Mutating a minibinder against a CheX-like protein

The binder covers a surface of strands, loops and part of a helix on its target, a chemotaxis phosphatase CheX-like domain-containing protein from Actinomycetes. All structures and binding outcomes here are predicted, and none is measured.

Target sequence: MIAAVEPEIGDVYAVVEEVWSTFLGTDEPILPEVAPVDRPQEWTAMTTVGGAWEGAVLVAVTDRLARDVAAAMLALDPADLAPEDVSDALGELVNVIGGNVKSLMPGPSTLSLPLVASGAVPASHQRREVCRLDLSWRRQSLCVSVCVPTGASPDPGPTPDSSTSTSTSEETR

Starting binder, 66 residues: SPPLEVTKEPGGKKITVVIEPRPGVVASDKSQEDIDNFLEELFENPEDVSKLKKIVKEFIEKEKKQ

This is the structural model for those sequences.
Amino acid sequence: MIAAVEPEIGDVYAVVEEVWSTFLGTDEPILPEVAPVDRPQEWTAMTTVGGAWEGAVLVAVTDRLARDVAAAMLALDPADLAPEDVSDALGELVNVIGGNVKSLMPGPSTLSLPLVASGAVPASHQRREVCRLDLSWRRQSLCVSVCVPTGASPDPGPTPDSSTSTSTSEETR
Amino acid sequence: SPPLEVTKEPGGKKITVVIEPRPGVVASDKSQEDIDNFLEELFENPEDVSKLKKIVKEFIEKEKKQ
């Protein structure tokens, strides 16, 4: 049975925090934004999860944050990065975050190939954002999003109720 | 395999998309579908989307053989 299961925002935050401390190995913390912020529009990385649970994980970042992540992963000065280092690092970042989000959700499931775009990914009518984290690292913005398909059924298992219109009259009691 | 990189300039804005093969990540028909949907959302010109889908299809088929 595939239920409309959504990850809790606190669990997604814990995933991102662990990635920063363990995978990136940095002593500079990732922090929640305390006020509404615009989604960064310079880089977007995405991976999808398919199987028993279906969803997408998106990471939107400023160019500076993308470069700092790449530099941390490669143990390089940001000035020494090759052009492909940034997209490679963002692909790995979303792969690690996506794998941990996948592990929060019902399985079995698989990750798809990561996609990295230089620019903003428009809102999609095919996806519904169910979790959004607005975060900062080194005073740069990052947004982590978890989405599910908009057409996903919350409960495909029960026998269809042919008297659904009659249950509407109960709502008026 | 080297990553697939595609670039278009819709409305004067340059957009580059990189598709990254990774060990342990499966290229599949689902991967193809997800990438096709991503391209449709990113690029408004249907002719551009159609051409990019063909390029991605060839890439995914190559990755499946690895």

Trial 1. Problem: The binder's aspartate 34 hydrogen-bonds to target Thr48. Does predicted binding survive aspartate 34 to glutamine intact? Solution: No, it weakens, and no reliable pose emerges. A longer polar side chain may fit poorly here.

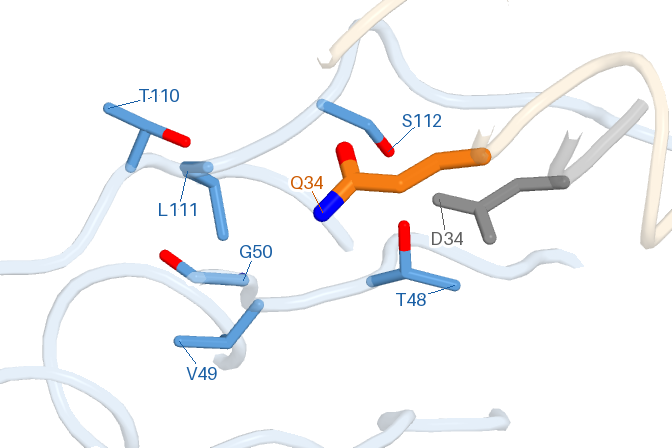
Aspartate 34 to glutamine near target Thr48, with the old side chain gray, the new one orange and target residues blue. Here and below, any dashes link polar atoms that lie close in one sampled model; the text goes by what most predictions agree on, which may be fewer bonds.

Trial 2. Problem: Glutamate 41, in the binder's first helix, hydrogen-bonds to target Ser124 and forms a salt bridge with Arg127. With glutamate 41 to leucine, does the binder become less sticky? Solution: Yes, it is predicted to be less sticky, and its placement is uncertain. Leucine's side chain can make neither bond, which probably explains the loss.

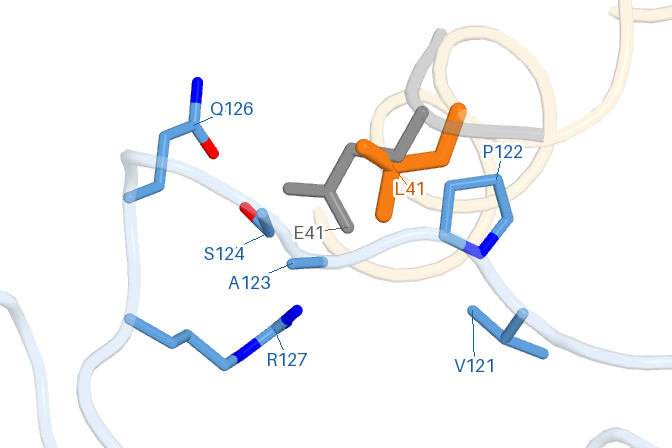
Glutamate 41 to leucine near target Ser124 and Arg127.

Trial 3. Problem: Leucine 42, in the same helix, grazes target Ala117, Val121 and Pro122. Does leucine 42 to methionine tend to improve or spoil binding? Solution: In the prediction it seems to do neither, and it is not kept. Methionine rests against target Val121 and Pro122, suggesting that either nonpolar residue serves.

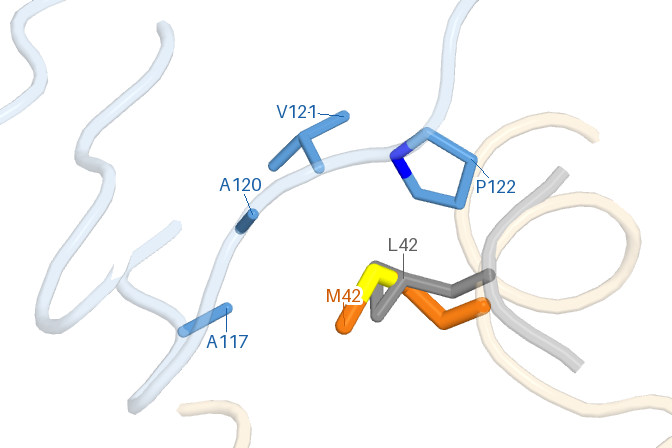
Leucine 42 to methionine near target Val121 and Pro122.

Trial 4. Problem: The binder's strand residue Ile15 brushes target Ser118, and its second-helix residue Ile60 brushes target Leu113. How does isoleucine 15 to tyrosine, with isoleucine 60 to glycine, compare with the best design so far? Solution: Predicted binding is far weaker, with no dependable pose. Glycine may destabilize the helix or tyrosine crowd the fold, but their effects cannot be separated.

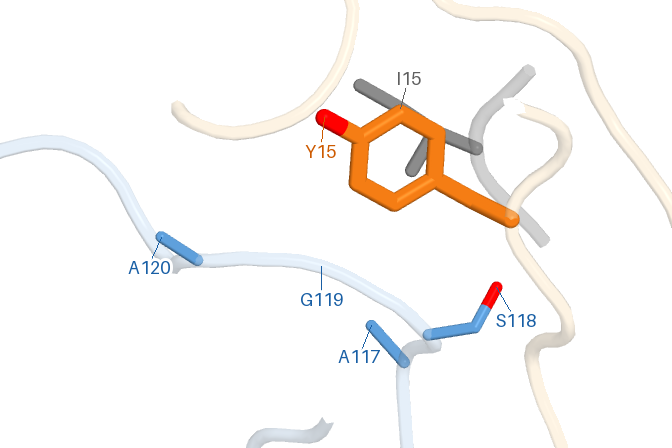
Isoleucine 15 to tyrosine near target Ala117 and Ser118.

Trial 5. Problem: Does isoleucine 15 to serine alone, at that light contact with target Ser118, leave the target bound more firmly? Solution: No, far less firmly in the prediction, which yields no trustworthy pose. So slight a contact does not explain this; isoleucine may support the binder's own fold.

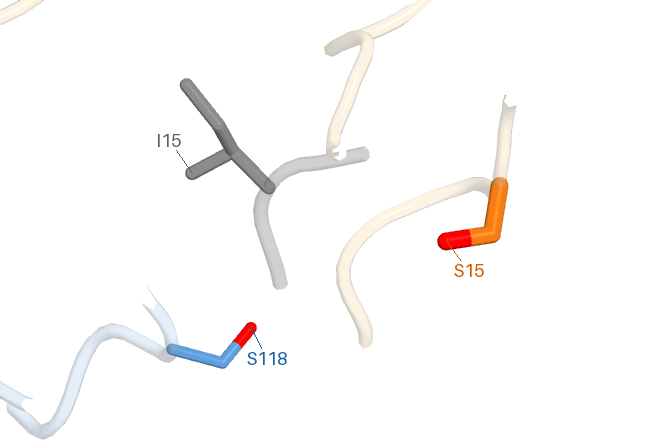
Isoleucine 15 to serine, overlaid on the earlier pose near target Ser118.

Trial 6. Problem: The binder's loop residue Arg22 forms salt bridges with target Asp88 and Glu92, and its Glu41 pairs with target Arg127. Does binding survive arginine 22 to proline plus glutamate 41 to glutamine? Solution: No, predicted binding weakens greatly, and the pose is unresolved. Lost charge pairing or a constrained loop could be responsible, though neither mutation is isolated.

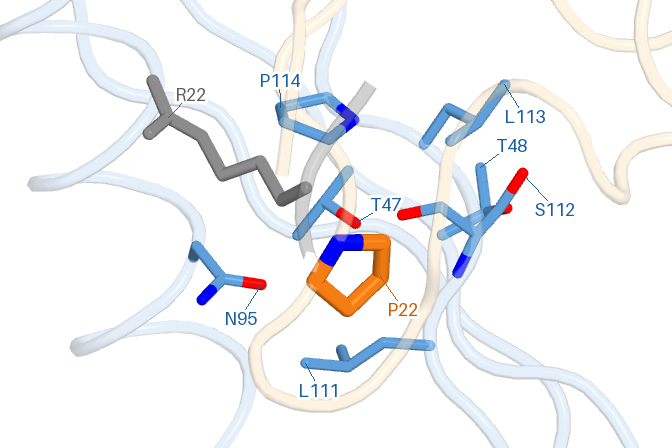
Arginine 22 to proline, overlaid on the earlier pose near target Leu113 and Pro114.

Trial 7. Problem: Valine 25, in a binder loop, lies against target Leu111, Ser112 and Leu113. Does valine 25 to isoleucine make the binder less sticky? Solution: No, it is predicted to be about equally sticky, so the starting design stays. Isoleucine contacts target Ser112 and Leu113 but not Leu111, and its extra carbon apparently adds little.

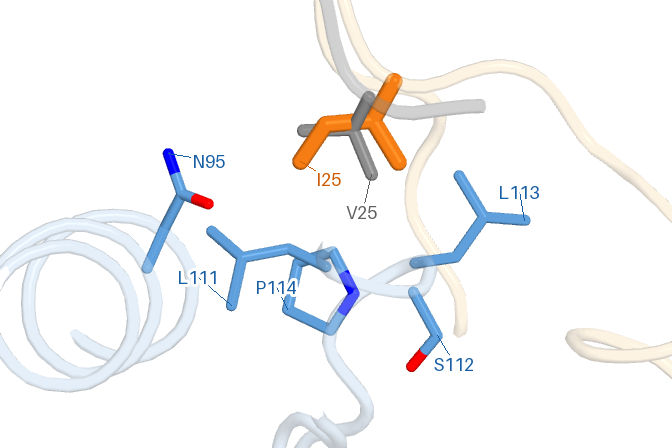
Valine 25 to isoleucine near target Leu111, Ser112 and Leu113.

Trial 8. Problem: Aspartate 34, in the binder's first helix, touches and hydrogen-bonds to target Thr48. Does aspartate 34 to isoleucine tend to improve or spoil binding? Solution: It improves predicted binding and is carried forward. The pose shifts, and isoleucine nestles against target Thr48, Gly55, Ala56 and Pro149. This patch seems to favor nonpolar packing over aspartate or glutamine.

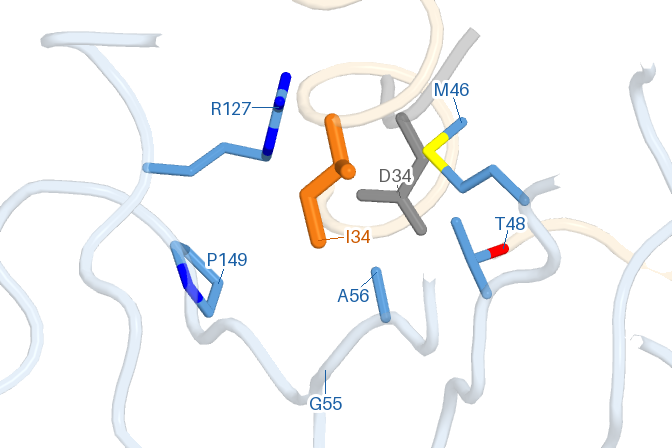
Aspartate 34 to isoleucine near target Thr48, Ala56 and Pro149, with the old binder overlaid on the new pose.

Trial 9. Problem: The binder's loop residue Glu20 sits against the like-charged target Asp88 and shares a backbone hydrogen bond with Pro114. Describe how glutamate 20 to arginine compares with the best design so far. Solution: It is predicted to bind more weakly. Arginine gains a salt bridge to target Asp88 and a hydrogen bond to Ser87, but losing the packing and backbone bond at Pro114 may outweigh them.

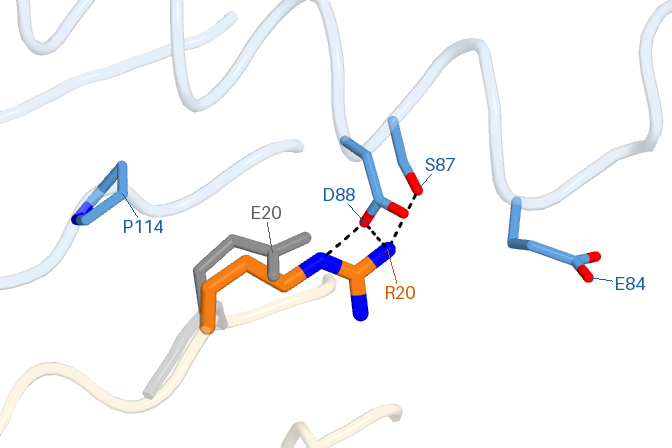
Glutamate 20 to arginine near target Ser87, Asp88 and Pro114.

Trial 10. Problem: The same glutamate touches target Asp88 and Pro114. Does glutamate 20 to leucine leave the target bound more firmly? Solution: Yes, far more firmly by prediction, and the mutation is kept. Leucine preserves the backbone bond and presses against target Gly91 and Pro114. It probably fills this space while removing charge repulsion.

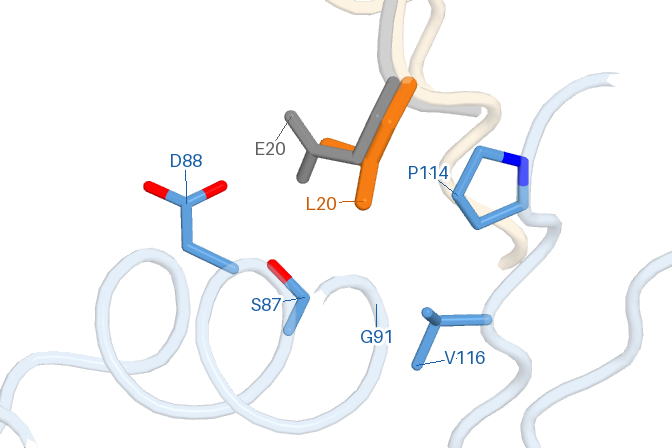
Glutamate 20 to leucine near target Asp88, Gly91 and Pro114.

Trial 11. Problem: The binder's strand residue Ile19 contacts target Leu113 and Leu115, while its loop residue Glu44 has no lasting target contact. Does binding survive isoleucine 19 to valine plus glutamate 44 to aspartate? Solution: Yes, predicted binding improves, and both are carried forward. Valine touches the same leucines and aspartate finds no steady partner, so the contacts neither explain the gain nor single out a mutation.

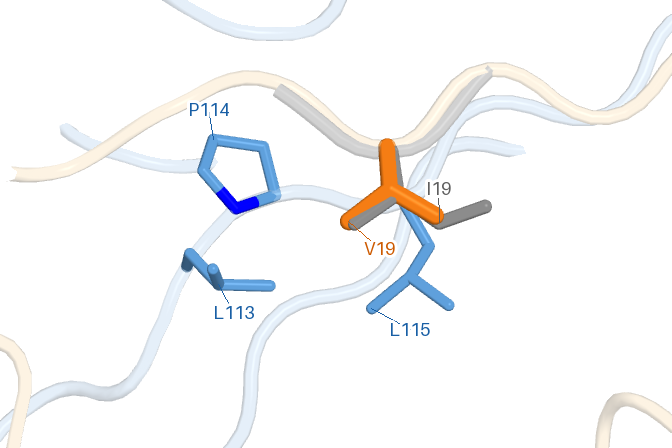
Isoleucine 19 to valine near target Leu113 and Leu115.

Trial 12. Problem: The binder's strand residue Val17 skims target Val116 and Ala117, and its second-helix residue Phe59 leans on target Leu113. With valine 17 to glutamate and phenylalanine 59 to arginine, does the binder become less sticky? Solution: Yes, much less sticky in the prediction, with no reliable placement. Either new charge could disrupt nonpolar packing.

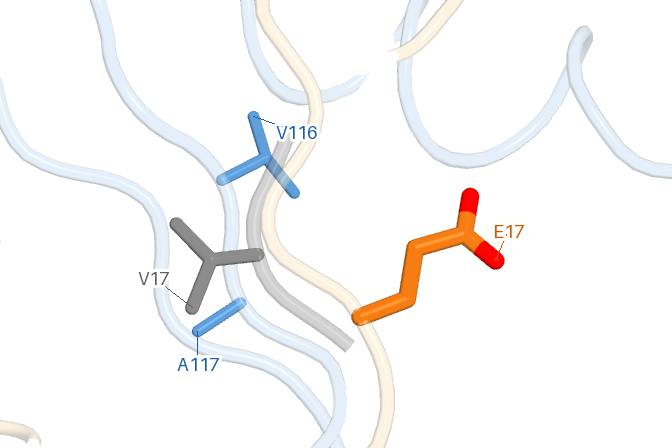
Valine 17 to glutamate near target Val116 and Ala117.

Trial 13. Problem: Valine 26, in a binder loop, lightly touches target Thr110, Leu111 and Ser112. Does valine 26 to proline tend to improve or spoil binding? Solution: It tends to spoil predicted binding. Proline rests on target Thr110, while binder Phe38 loses contact with target Leu115. A stiffer loop may disturb the neighboring helix.

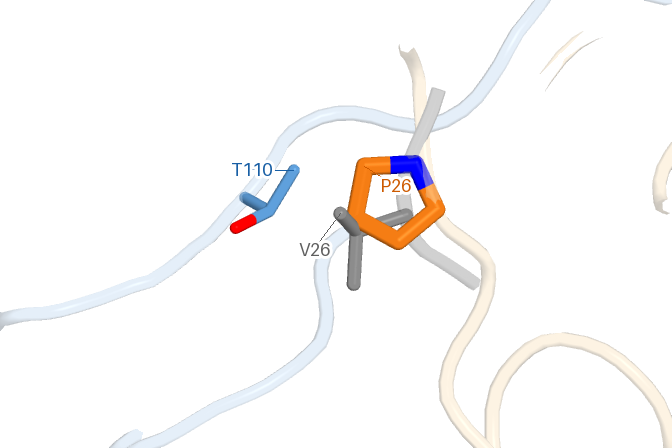
Valine 26 to proline near target Thr110.

Trial 14. Problem: The binder's strand residue Val18 touches target Ser87 and pairs backbones with Val116. Describe how valine 18 to tryptophan compares with the best design so far. Solution: Modelled binding is weaker. Tryptophan keeps those contacts and reaches target Trp43, Pro83 and Ser118. However, binder Leu20 leaves target Gly91, and binder Arg22 loses hydrogen bonds to target Leu111 and Ser112, so the bulky ring may displace the adjoining loop.

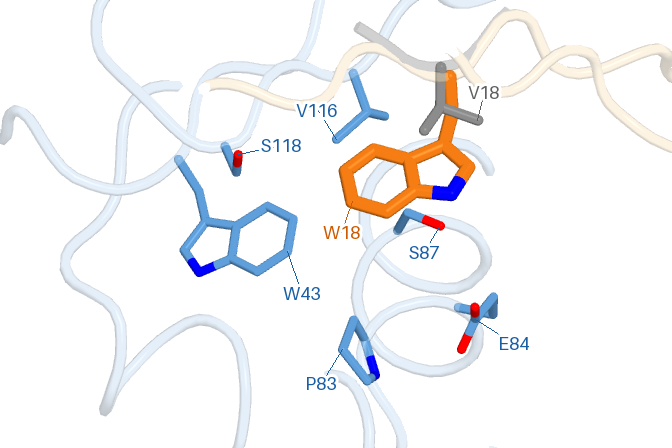
Valine 18 to tryptophan near target Trp43, Pro83 and Ser87.

Trial 15. Problem: Binder Leu20 lies against target Gly91 and Pro114. Does leucine 20 to alanine leave the target bound more firmly? Solution: No, it is predicted to be held far less firmly. Alanine retains the packing and backbone bond at target Pro114 but misses Gly91, suggesting that leucine's reach matters as well as its neutrality.

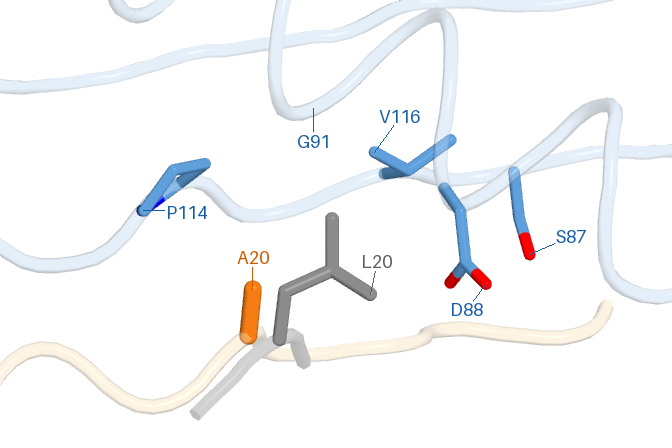
Leucine 20 to alanine near target Gly91 and Pro114.

Trial 16. Problem: In the best design so far, Glu41 bonds with target Ser124, Arg127 and the backbone of Gln126. Does binding survive glutamate 41 to leucine in this setting? Solution: No, computed binding weakens sharply. The pose shifts, and leucine touches target Gln126 and Pro149 while its backbone hydrogen-bonds to Ser124 and Arg127. Binder Leu20 loses its packing, suggesting that glutamate's salt bridge and hydrogen bonds help position the whole binder.

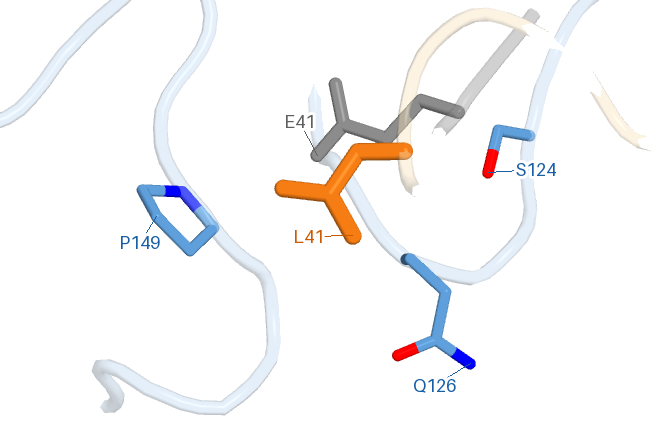
Glutamate 41 to leucine near target Ser124, Gln126 and Pro149, with the old binder overlaid on the new pose.

Trial 17. Problem: Phenylalanine 38, in the binder's first helix, covers target Thr44, Met46, Leu115 and Ala117. Does phenylalanine 38 to glutamine leave the target bound more firmly? Solution: No, far less firmly by prediction, and no convincing pose appears. A polar amide probably cannot replace an aromatic ring on this largely nonpolar patch.

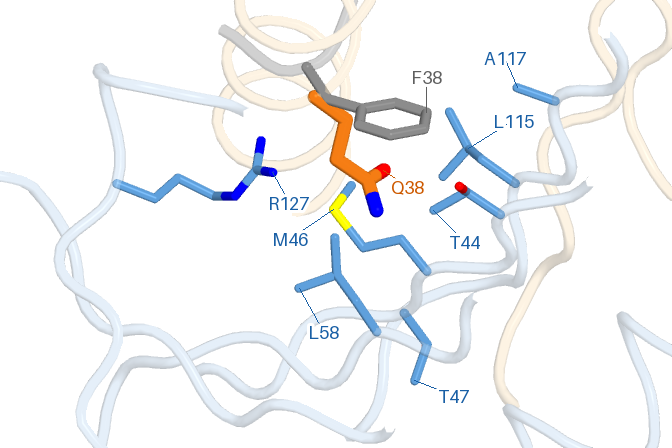
Phenylalanine 38 to glutamine, overlaid on the earlier pose near target Met46, Leu115 and Ala117.

The best design overall comes from trial 11 and combines aspartate 34 to isoleucine, glutamate 20 to leucine, isoleucine 19 to valine and glutamate 44 to aspartate. It is predicted to bind far better than the start, with a confidently modelled interface.

Final binder: SPPLEVTKEPGGKKITVVVLPRPGVVASDKSQEIIDNFLEELFDNPEDVSKLKKIVKEFIEKEKKQ

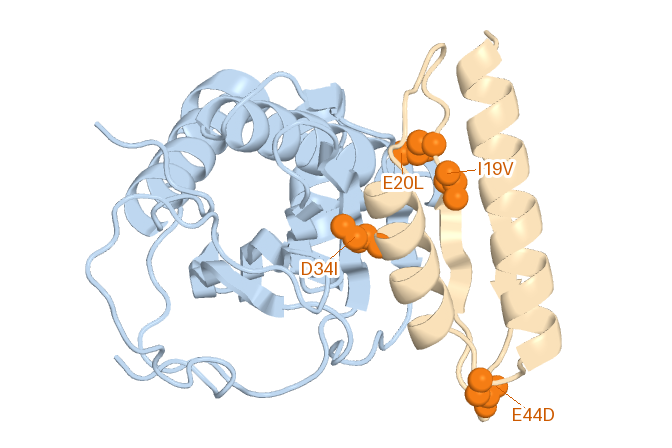
The final complex, with the target pale blue, the binder pale orange and side chains that differ from the start as orange spheres.

The predictions favor a binder whose backbone at positions 16, 18 and 20 pairs with target Ser118, Val116 and Pro114. Around that pairing, they favor nonpolar side chains of suitable size: leucine at 20 to reach target Gly91, isoleucine at 34 against target Thr48, Ala56 and Pro149, and phenylalanine at 38 over target Met46 and Leu115. Binder Val19, Val25, Phe59 and Ile60 gather around target Leu113. Position 41 does best as glutamate, facing target Ser124 and Arg127.

The predictions disfavor charged or very small residues at binder position 20, glutamine at 34 or 38, leucine at 41, tryptophan at 18, proline at 26 and serine at 15. An added salt bridge or a broader contact appears unhelpful when it costs the fit around target Gly91 and Pro114.